# Refining a nanobody against a DUF2750 domain protein

The target is a DUF2750 domain-containing protein from Saccharospirillaceae: MTNPMTADEQQAIVQLSAEERFEYFLEQAVATGCVWTLRGDDGGVLMSAEGKECMPVWPSEAFAATWAVDDWADCAPFMIDLDAWMQRWLPGMQTDGLSVVVFPDDAEEGLVLRPKELKKAMQETQQG

The starting binder is a nanobody: QVQLQESGGGLVQAGGSLRLSCAASGRTIFNHLMGWFRQAPGKEREFVAAVEKSDGSTYYADSVKGRFTISRDNAKNTVFLQMNSLKPEDTAVYYCAGTDGYEDSTSESAFFYWGKGTQVTVSS

Predicted complex (target, then binder):
Amino acid sequence: MTNPMTADEQQAIVQLSAEERFEYFLEQAVATGCVWTLRGDDGGVLMSAEGKECMPVWPSEAFAATWAVDDWADCAPFMIDLDAWMQRWLPGMQTDGLSVVVFPDDAEEGLVLRPKELKKAMQETQQG
Amino acid sequence: QVQLQESGGGLVQAGGSLRLSCAASGRTIFNHLMGWFRQAPGKEREFVAAVEKSDGSTYYADSVKGRFTISRDNAKNTVFLQMNSLKPEDTAVYYCAGTDGYEDSTSESAFFYWGKGTQVTVSS
């Protein structure tokens, strides 16, 4: 099925619980072979979540793009190939002490995982 | 905002040495790979050397291997290029560059942050 997702369908997914959005992200990242974040003139975006410095990720360009507003209006969706994500980004972020906030909602809430934990979950999704 | 500032360029006779420095300021957390490119008059900018933040792995262009040494001081966010046995062909503007992310490619397109450059002139 190649039809674009409607605004109503997107909103329904955004309204899911953080755990449900996390599972949706895992499924979509593996199926599409990439993850999405935001990048501005000063480089990749970081946000505070649960008292940690986190890289936000989204399951699609469209979901990431909804965040390019207000303070992030000059940012654009940035795609990271899944192999690069698994082999370089997650290990590098672990070493740098960063966490990942997955598919944050309108209240900037989402599951916050250490890169090692997220890598394990994504590997399990790839196998199953 | 990341800013890269080069220093240490100048005029030197062939066979001599120079040491370039590049200080990074601002938000450098994603600056995994830092290095140097150079551009001689009338030529395309070319890769010279790079060094990784995490494990210190180094990369060199064939034309400088054995003569140039790159190193990095992560505490000072500074990268150094020790240039020995300089040749007139090394004359160029040298640019410090850094990635925004965890790139391991030395192609120019992988580098997001760029300094203004410092002139190195090697006289015969």

Numbering runs sequentially along each chain, without an antibody scheme. The target site combines a helical face (Arg88, Trp89, Gly92, Met93, Thr95, Asp96), a loop-rich stretch from Arg39 to Leu46, and nearby Glu53 and Leu98. The nanobody meets it through its binding loops, CDR1, CDR2 and CDR3.

All structures and binding outcomes here are computational estimates, and none has been measured. Each variant is built on and compared with the current lead, initially the starting binder. Changed residues are always the nanobody's, and their contact partners the target's.

## Variant 1: F30N + G101R

In CDR1, Phe30 rests against the target's Gly44, Leu46 and Leu98, while Gly101 in CDR3 grazes Trp89. The pair is predicted to weaken binding greatly, and no reliable pose emerges. Asparagine may be too polar for the leucine patch, or arginine too large for the space beside Trp89.

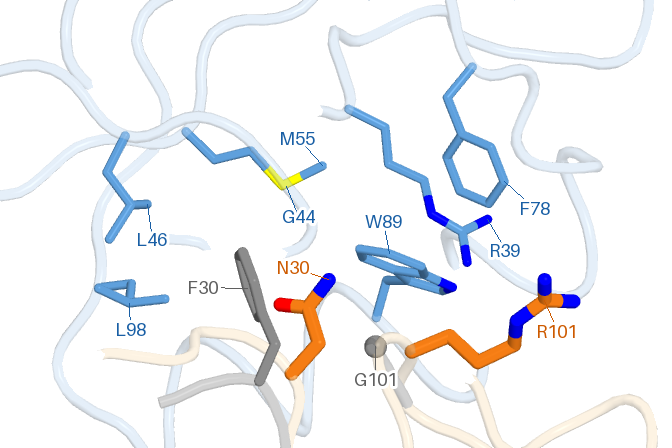
F30N + G101R near Leu46, Trp89 and Leu98, with old side chains gray, new ones orange and target residues blue. In every panel, a dashed line is a polar contact in that particular model; some don't hold up in repeat predictions, and the text doesn't count them.

## Variant 2: K53V + Y102N

Lys53 in CDR2 forms a salt bridge with Asp96. Tyr102 in CDR3 lies across Arg88, Trp89, Gly92, Met93 and Asp96, hydrogen bonding to Asp96 and, through its backbone, to Arg88. A large loss is predicted, with the pose uncertain. Valine cannot pair with a carboxylate, and asparagine probably covers too little of the helix.

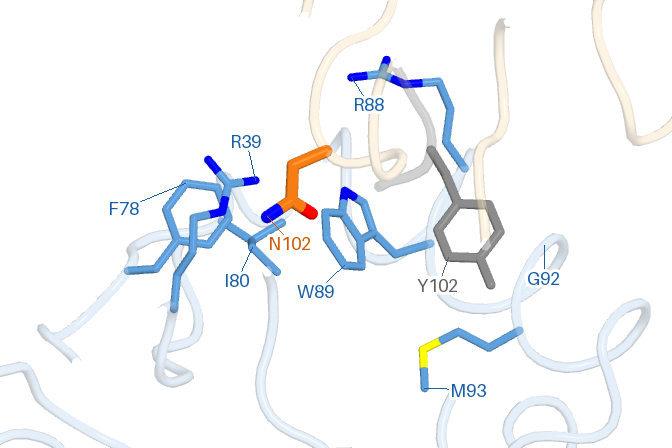
Y102N, overlaid on the earlier pose, near Arg88, Trp89 and Met93.

## Variant 3: F30V + D100L

Phe30 covers the leucine patch. Asp100 in CDR3 makes a salt bridge and a backbone hydrogen bond with Arg39, touches Gly43 and hydrogen bonds to the Gly44 backbone. These changes are expected to reduce affinity sharply, leaving no dependable pose. Leucine cannot replace the carboxylate's polar bonds, and valine may fall short of the patch.

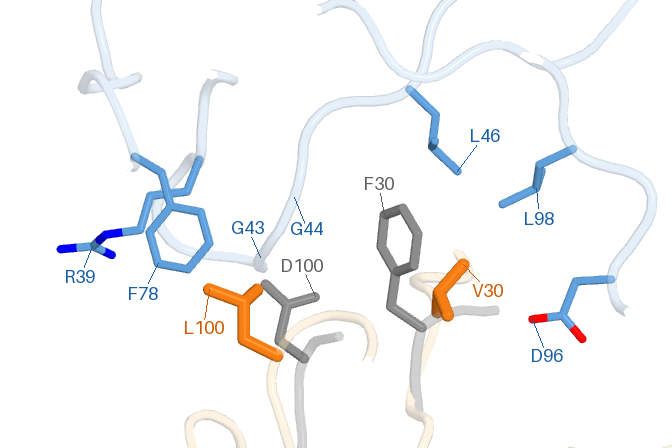
D100L + F30V near Arg39, Gly44 and Leu46.

## Variant 4: F30Y + Y102G + Y113R

Here Phe30 and the helix-covering Tyr102 change along with CDR3's Tyr113, which hydrogen bonds to the Asp42 backbone. The result is a large predicted loss and an unresolved pose. Removing the Tyr102 ring is a plausible cause, though the three effects cannot be separated.

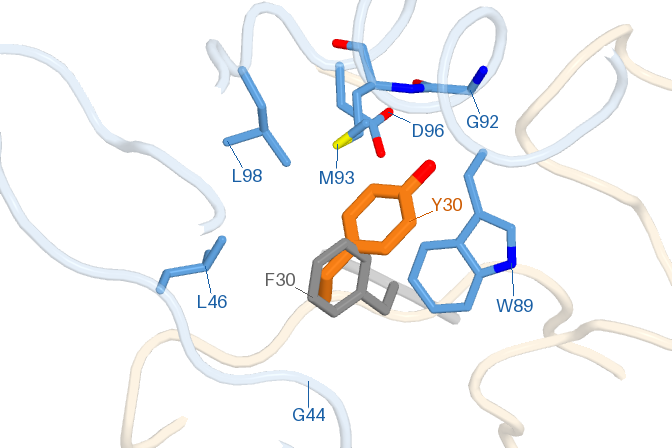
F30Y near Gly44, Leu46 and Leu98.

## Variant 5: I29L + Y102H

Ile29 in CDR1 contacts Leu98, and Tyr102 spans the helical face. Binding is predicted to weaken severely, with no trustworthy pose. Although both changes look conservative, histidine is smaller and more polar than tyrosine and may be unable to bridge Trp89 and Asp96.

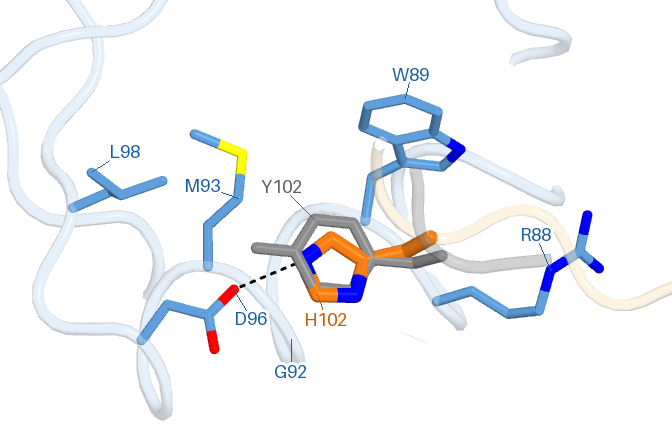
Y102H near Trp89, Met93 and Asp96.

## Variant 6: S54I + E103T

Ser54 in CDR2 has no stable partner, and Glu103 in CDR3 only brushes Arg88. The pair is expected to enhance affinity and becomes the current lead. Ile54 now sits against Gly92 and Thr95, Thr103 still brushes Arg88, and Phe30 gains contact with Trp89. Glycine leaves the helix surface open to a branched nonpolar group, a likely benefit, although Thr103 may also contribute.

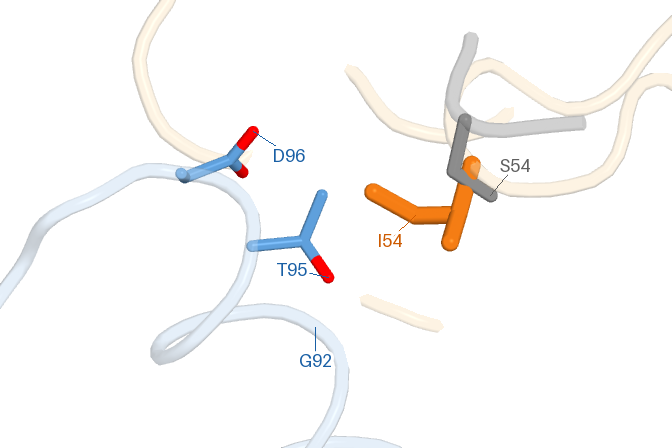
S54I near Gly92, Thr95 and Asp96.

## Variant 7: I54T + F112G

Ile54 covers Gly92 and Thr95, while Phe112 in CDR3 lies against Arg39, Asp41 and Gly43. This variant is predicted to weaken binding. Thr54 only grazes Thr95, Gly112 has no lasting contact, and Asp100 loses its packing and its bond to Gly44. The Phe112 ring may therefore brace Asp100 as well as cover the loop.

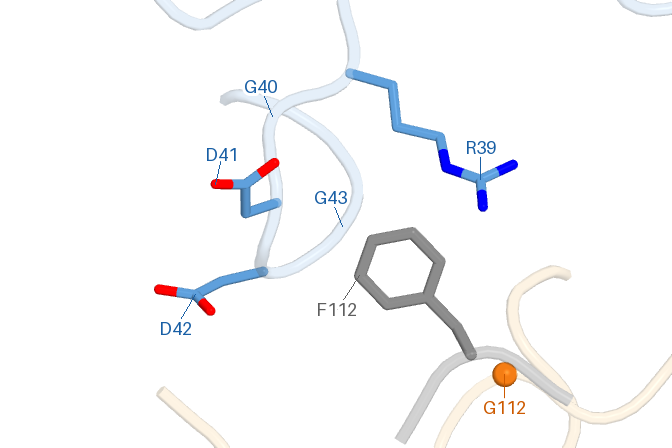
F112G beside the target stretch from Arg39 to Gly43.

## Variant 8: G101V + Y102D

Gly101 skims Trp89, next to Tyr102 on the helix. A steep loss is predicted, and the binder cannot be placed reliably. Aspartate probably sacrifices ring packing while bringing negative charge near Asp96, and valine may distort the loop.

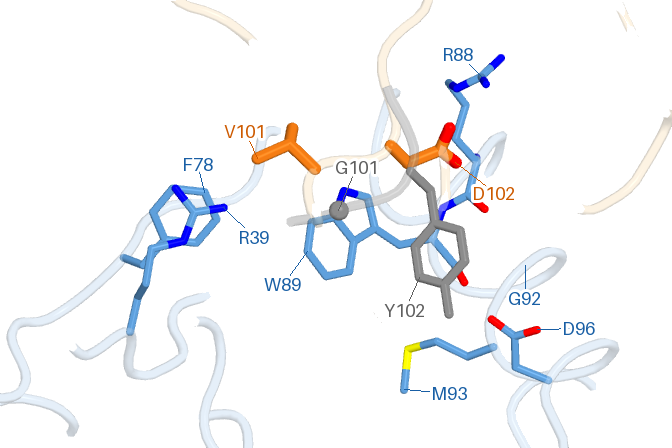
Y102D + G101V, overlaid on the earlier pose, near Trp89, Met93 and Asp96.

## Variant 9: R27G + K53R + F112Y

In the current lead, CDR1's Arg27 pairs with the target's Glu53, the binder's Lys53 pairs with Asp96, and Phe112 covers the loop. The combination is expected to reduce affinity. Arg53 keeps its salt bridge, but Gly27 loses contact and Tyr112 retains only Arg39. Tyr113 gains a bond to the Gly43 backbone, while Tyr102 loses its bond to Arg88 and the binder's Gln1 leaves Asp42. Thinner contact around the loop may explain the result.

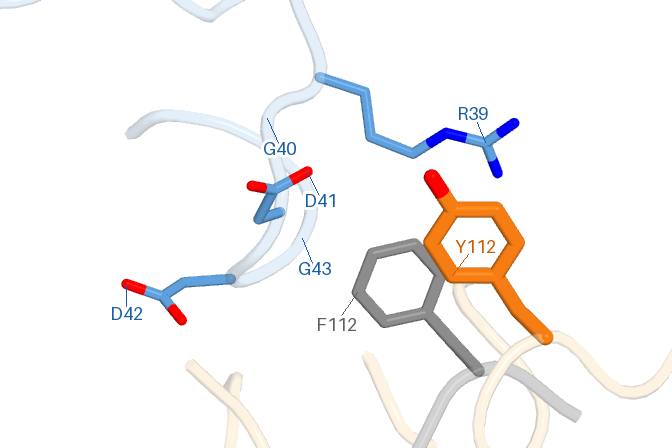
F112Y near Arg39, Asp41 and Gly43.

## Variant 10: R27F + F30Y + D104N

Arg27 pairs with Glu53, Phe30 touches the leucine patch and Trp89, and Asp104 in CDR3 forms a salt bridge with Arg88. Affinity is expected to fall greatly, with no credible pose. Neutralizing both salt bridges is a likely cause, and the added hydroxyl may suit the leucines poorly.

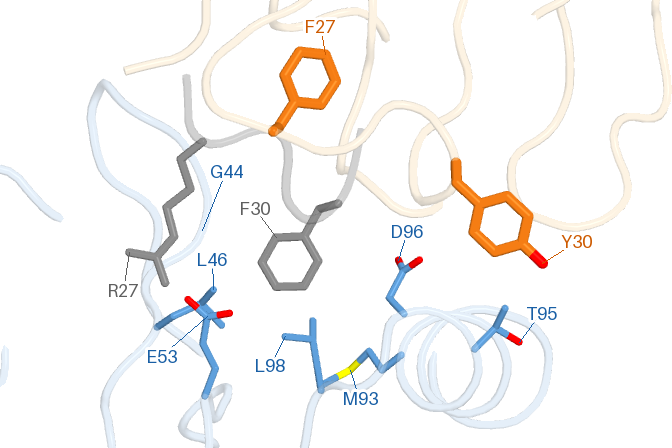
F30Y + R27F, overlaid on the earlier pose, near Leu46, Glu53 and Leu98.

## Variant 11: G101N + D104Y + Y113L

Gly101 borders Trp89, Asp104 pairs with Arg88, and Tyr113 bonds to the Asp42 backbone. The predicted loss is large and the pose indeterminate. Giving up the charge at 104 and the hydroxyl at 113 could each matter, as could crowding at 101.

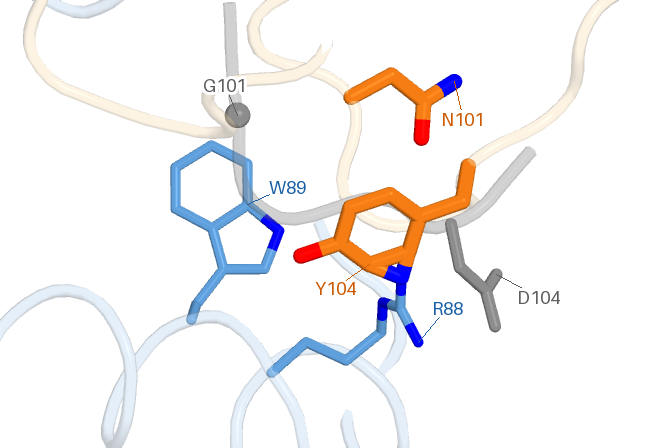
D104Y + G101N near Arg88 and Trp89.

## Variant 12: E52Y + T103L + F112W

Glu52 in CDR2 forms a salt bridge with Arg88, Thr103 grazes that arginine, and Phe112 lies on the loop. Together the changes are predicted to weaken binding greatly. Tyr52 only skims Arg88, Leu103 brushes Ala84 and Trp89, and Trp112 keeps only Arg39. The binder's His32 gains a hydrogen bond to Asp96, but the Lys53 salt bridge, Phe30's contact with Trp89 and Gln1's with Asp42 disappear. The bulkier side chains seem to displace the binder at the cost of its charge pairs.

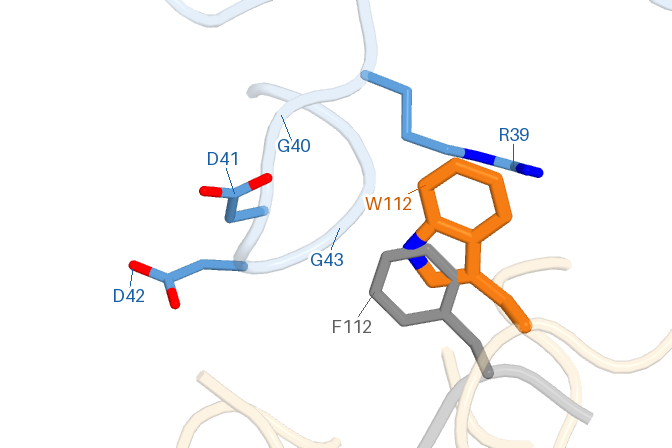
F112W near Arg39, Asp41 and Gly43.

## Variant 13: D55G + Y113H

Asp55 in CDR2 has no persistent target contact, whereas Tyr113 bonds to the Asp42 backbone. The outcome is a predicted gain, making this the current lead. Gly55 also lacks a partner and His113 merely grazes Asp42, so contacts do not explain the result. Removing a negative charge may help against this acidic target, or glycine may relax CDR2.

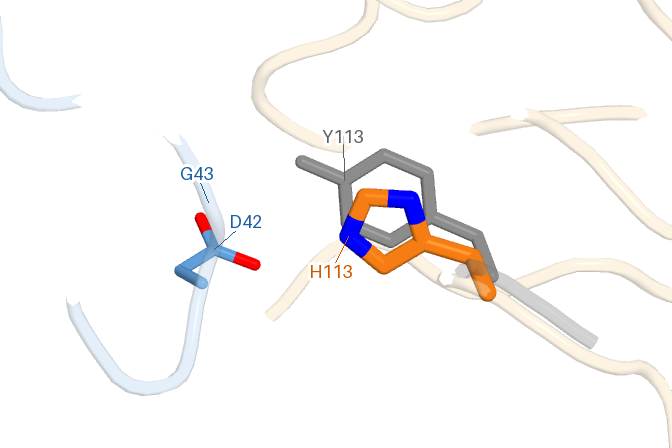
Y113H near Asp42 and Gly43.

## Variant 14: F30L + D104E

Phe30 contacts Gly44, Leu46, Trp89 and Leu98, and Asp104 pairs with Arg88. This pair is expected to reduce affinity. Leu30 only skims Gly44 and Leu98, and Glu104 grazes Arg88 without a salt bridge. Glutamate keeps the charge, but its extra length may misplace it.

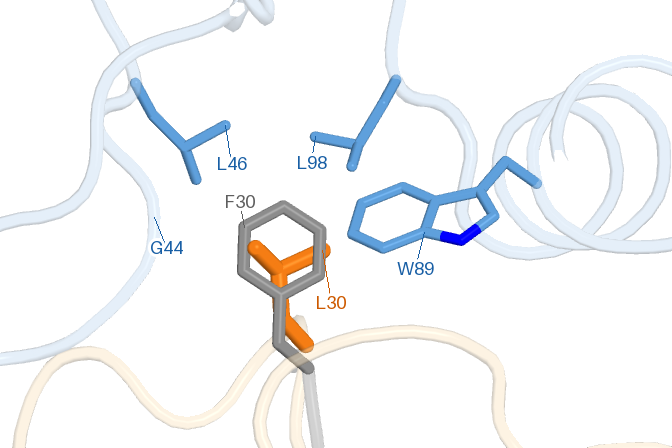
F30L near Gly44, Leu46, Trp89 and Leu98.

## Variant 15: F30L + N31L + H113Y

Phe30 occupies the leucine patch, its CDR1 neighbor Asn31 has no stable partner, and His113 brushes Asp42. The variant is predicted to strengthen binding and becomes the current lead. Leu30 settles on Gly44 and Leu46, while Leu31 makes no steady contact. The restored Tyr113 rests on Asp42 and bonds to its backbone, and Arg27 gains contact with Leu46. A closer fit along the loop may be responsible. Leucine is evidently acceptable at 30 in this setting, which points toward D104E in the previous loss without proving it.

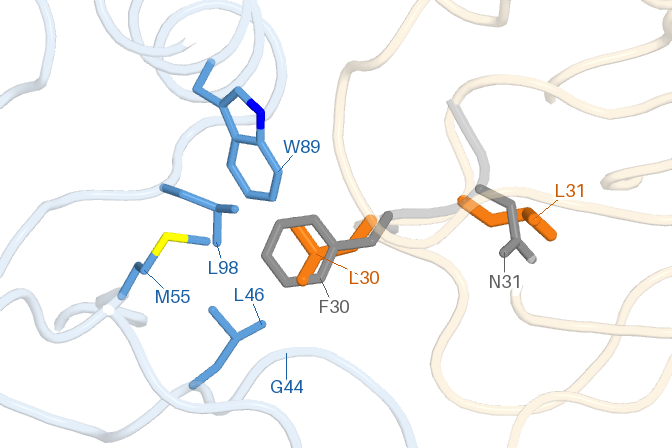
F30L + N31L near Gly44, Leu46 and Leu98.

## Variant 16: R27S + T103W

Arg27 now bonds to the backbones of Asp42 and Gly44 and leans on Leu46, while Thr103 grazes Arg88. A large loss is predicted, without a reliable pose. Serine is probably too short to reach the loop, and tryptophan may crowd the helix.

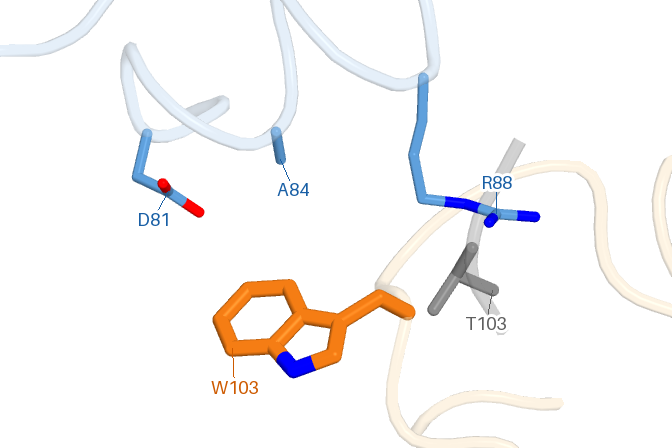
T103W, overlaid on the earlier pose, near Asp81, Ala84 and Arg88.

## Variant 17: G101F + T106L

Gly101 lies just beside Trp89, and Thr106 in CDR3 has no consistent partner. These changes are expected to reduce affinity severely, and the pose is uncertain. Every replacement of Gly101 accompanies a large predicted loss, suggesting a need for little bulk or a flexible backbone, though none is tested alone.

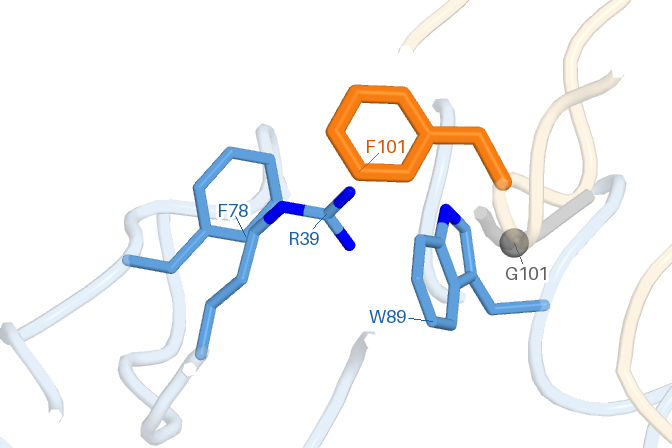
G101F near Arg39, Phe78 and Trp89.

## The resulting design

Variant 15 is the best overall, carrying F30L + N31L + S54I + D55G + E103T. Its modelled interface is confident, and it is predicted to bind far more strongly than the starting nanobody.

Its sequence is: QVQLQESGGGLVQAGGSLRLSCAASGRTILLHLMGWFRQAPGKEREFVAAVEKIGGSTYYADSVKGRFTISRDNAKNTVFLQMNSLKPEDTAVYYCAGTDGYTDSTSESAFFYWGKGTQVTVSS

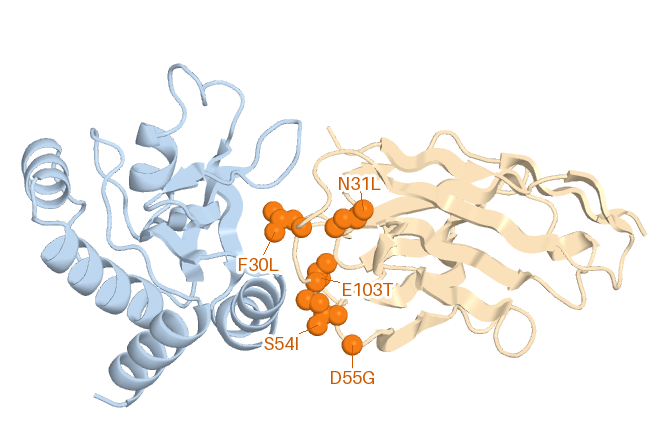
The final complex, with the target pale blue, the binder pale orange and side chains that differ from the start as orange spheres.

## What this target wants from a binder

Because the changes come in groups, each positional preference is an inference. On the helix, the predictions favor tyrosine at binder position 102, spanning Trp89 and Met93 and bonding to Asp96, with glycine beside it at 101. They also favor a branched nonpolar residue at 54, over Gly92 and Thr95.

Charges are best matched in both sign and reach: the binder's Asp100 with Arg39, its Glu52 and Asp104 with Arg88, and its Lys53 with Asp96. Along the target's loop and leucine patch, the predictions favor arginine at 27, phenylalanine at 112, and nonpolar residues at 29 and 30, with either leucine or phenylalanine at 30. Tyrosine at 113 bonds to the Asp42 backbone, though histidine is tolerated there.

The predictions argue against replacing Tyr102, adding a side chain at 101, neutralizing the salt bridges, placing polar groups at 30, enlarging 103, or making 112 either larger or smaller.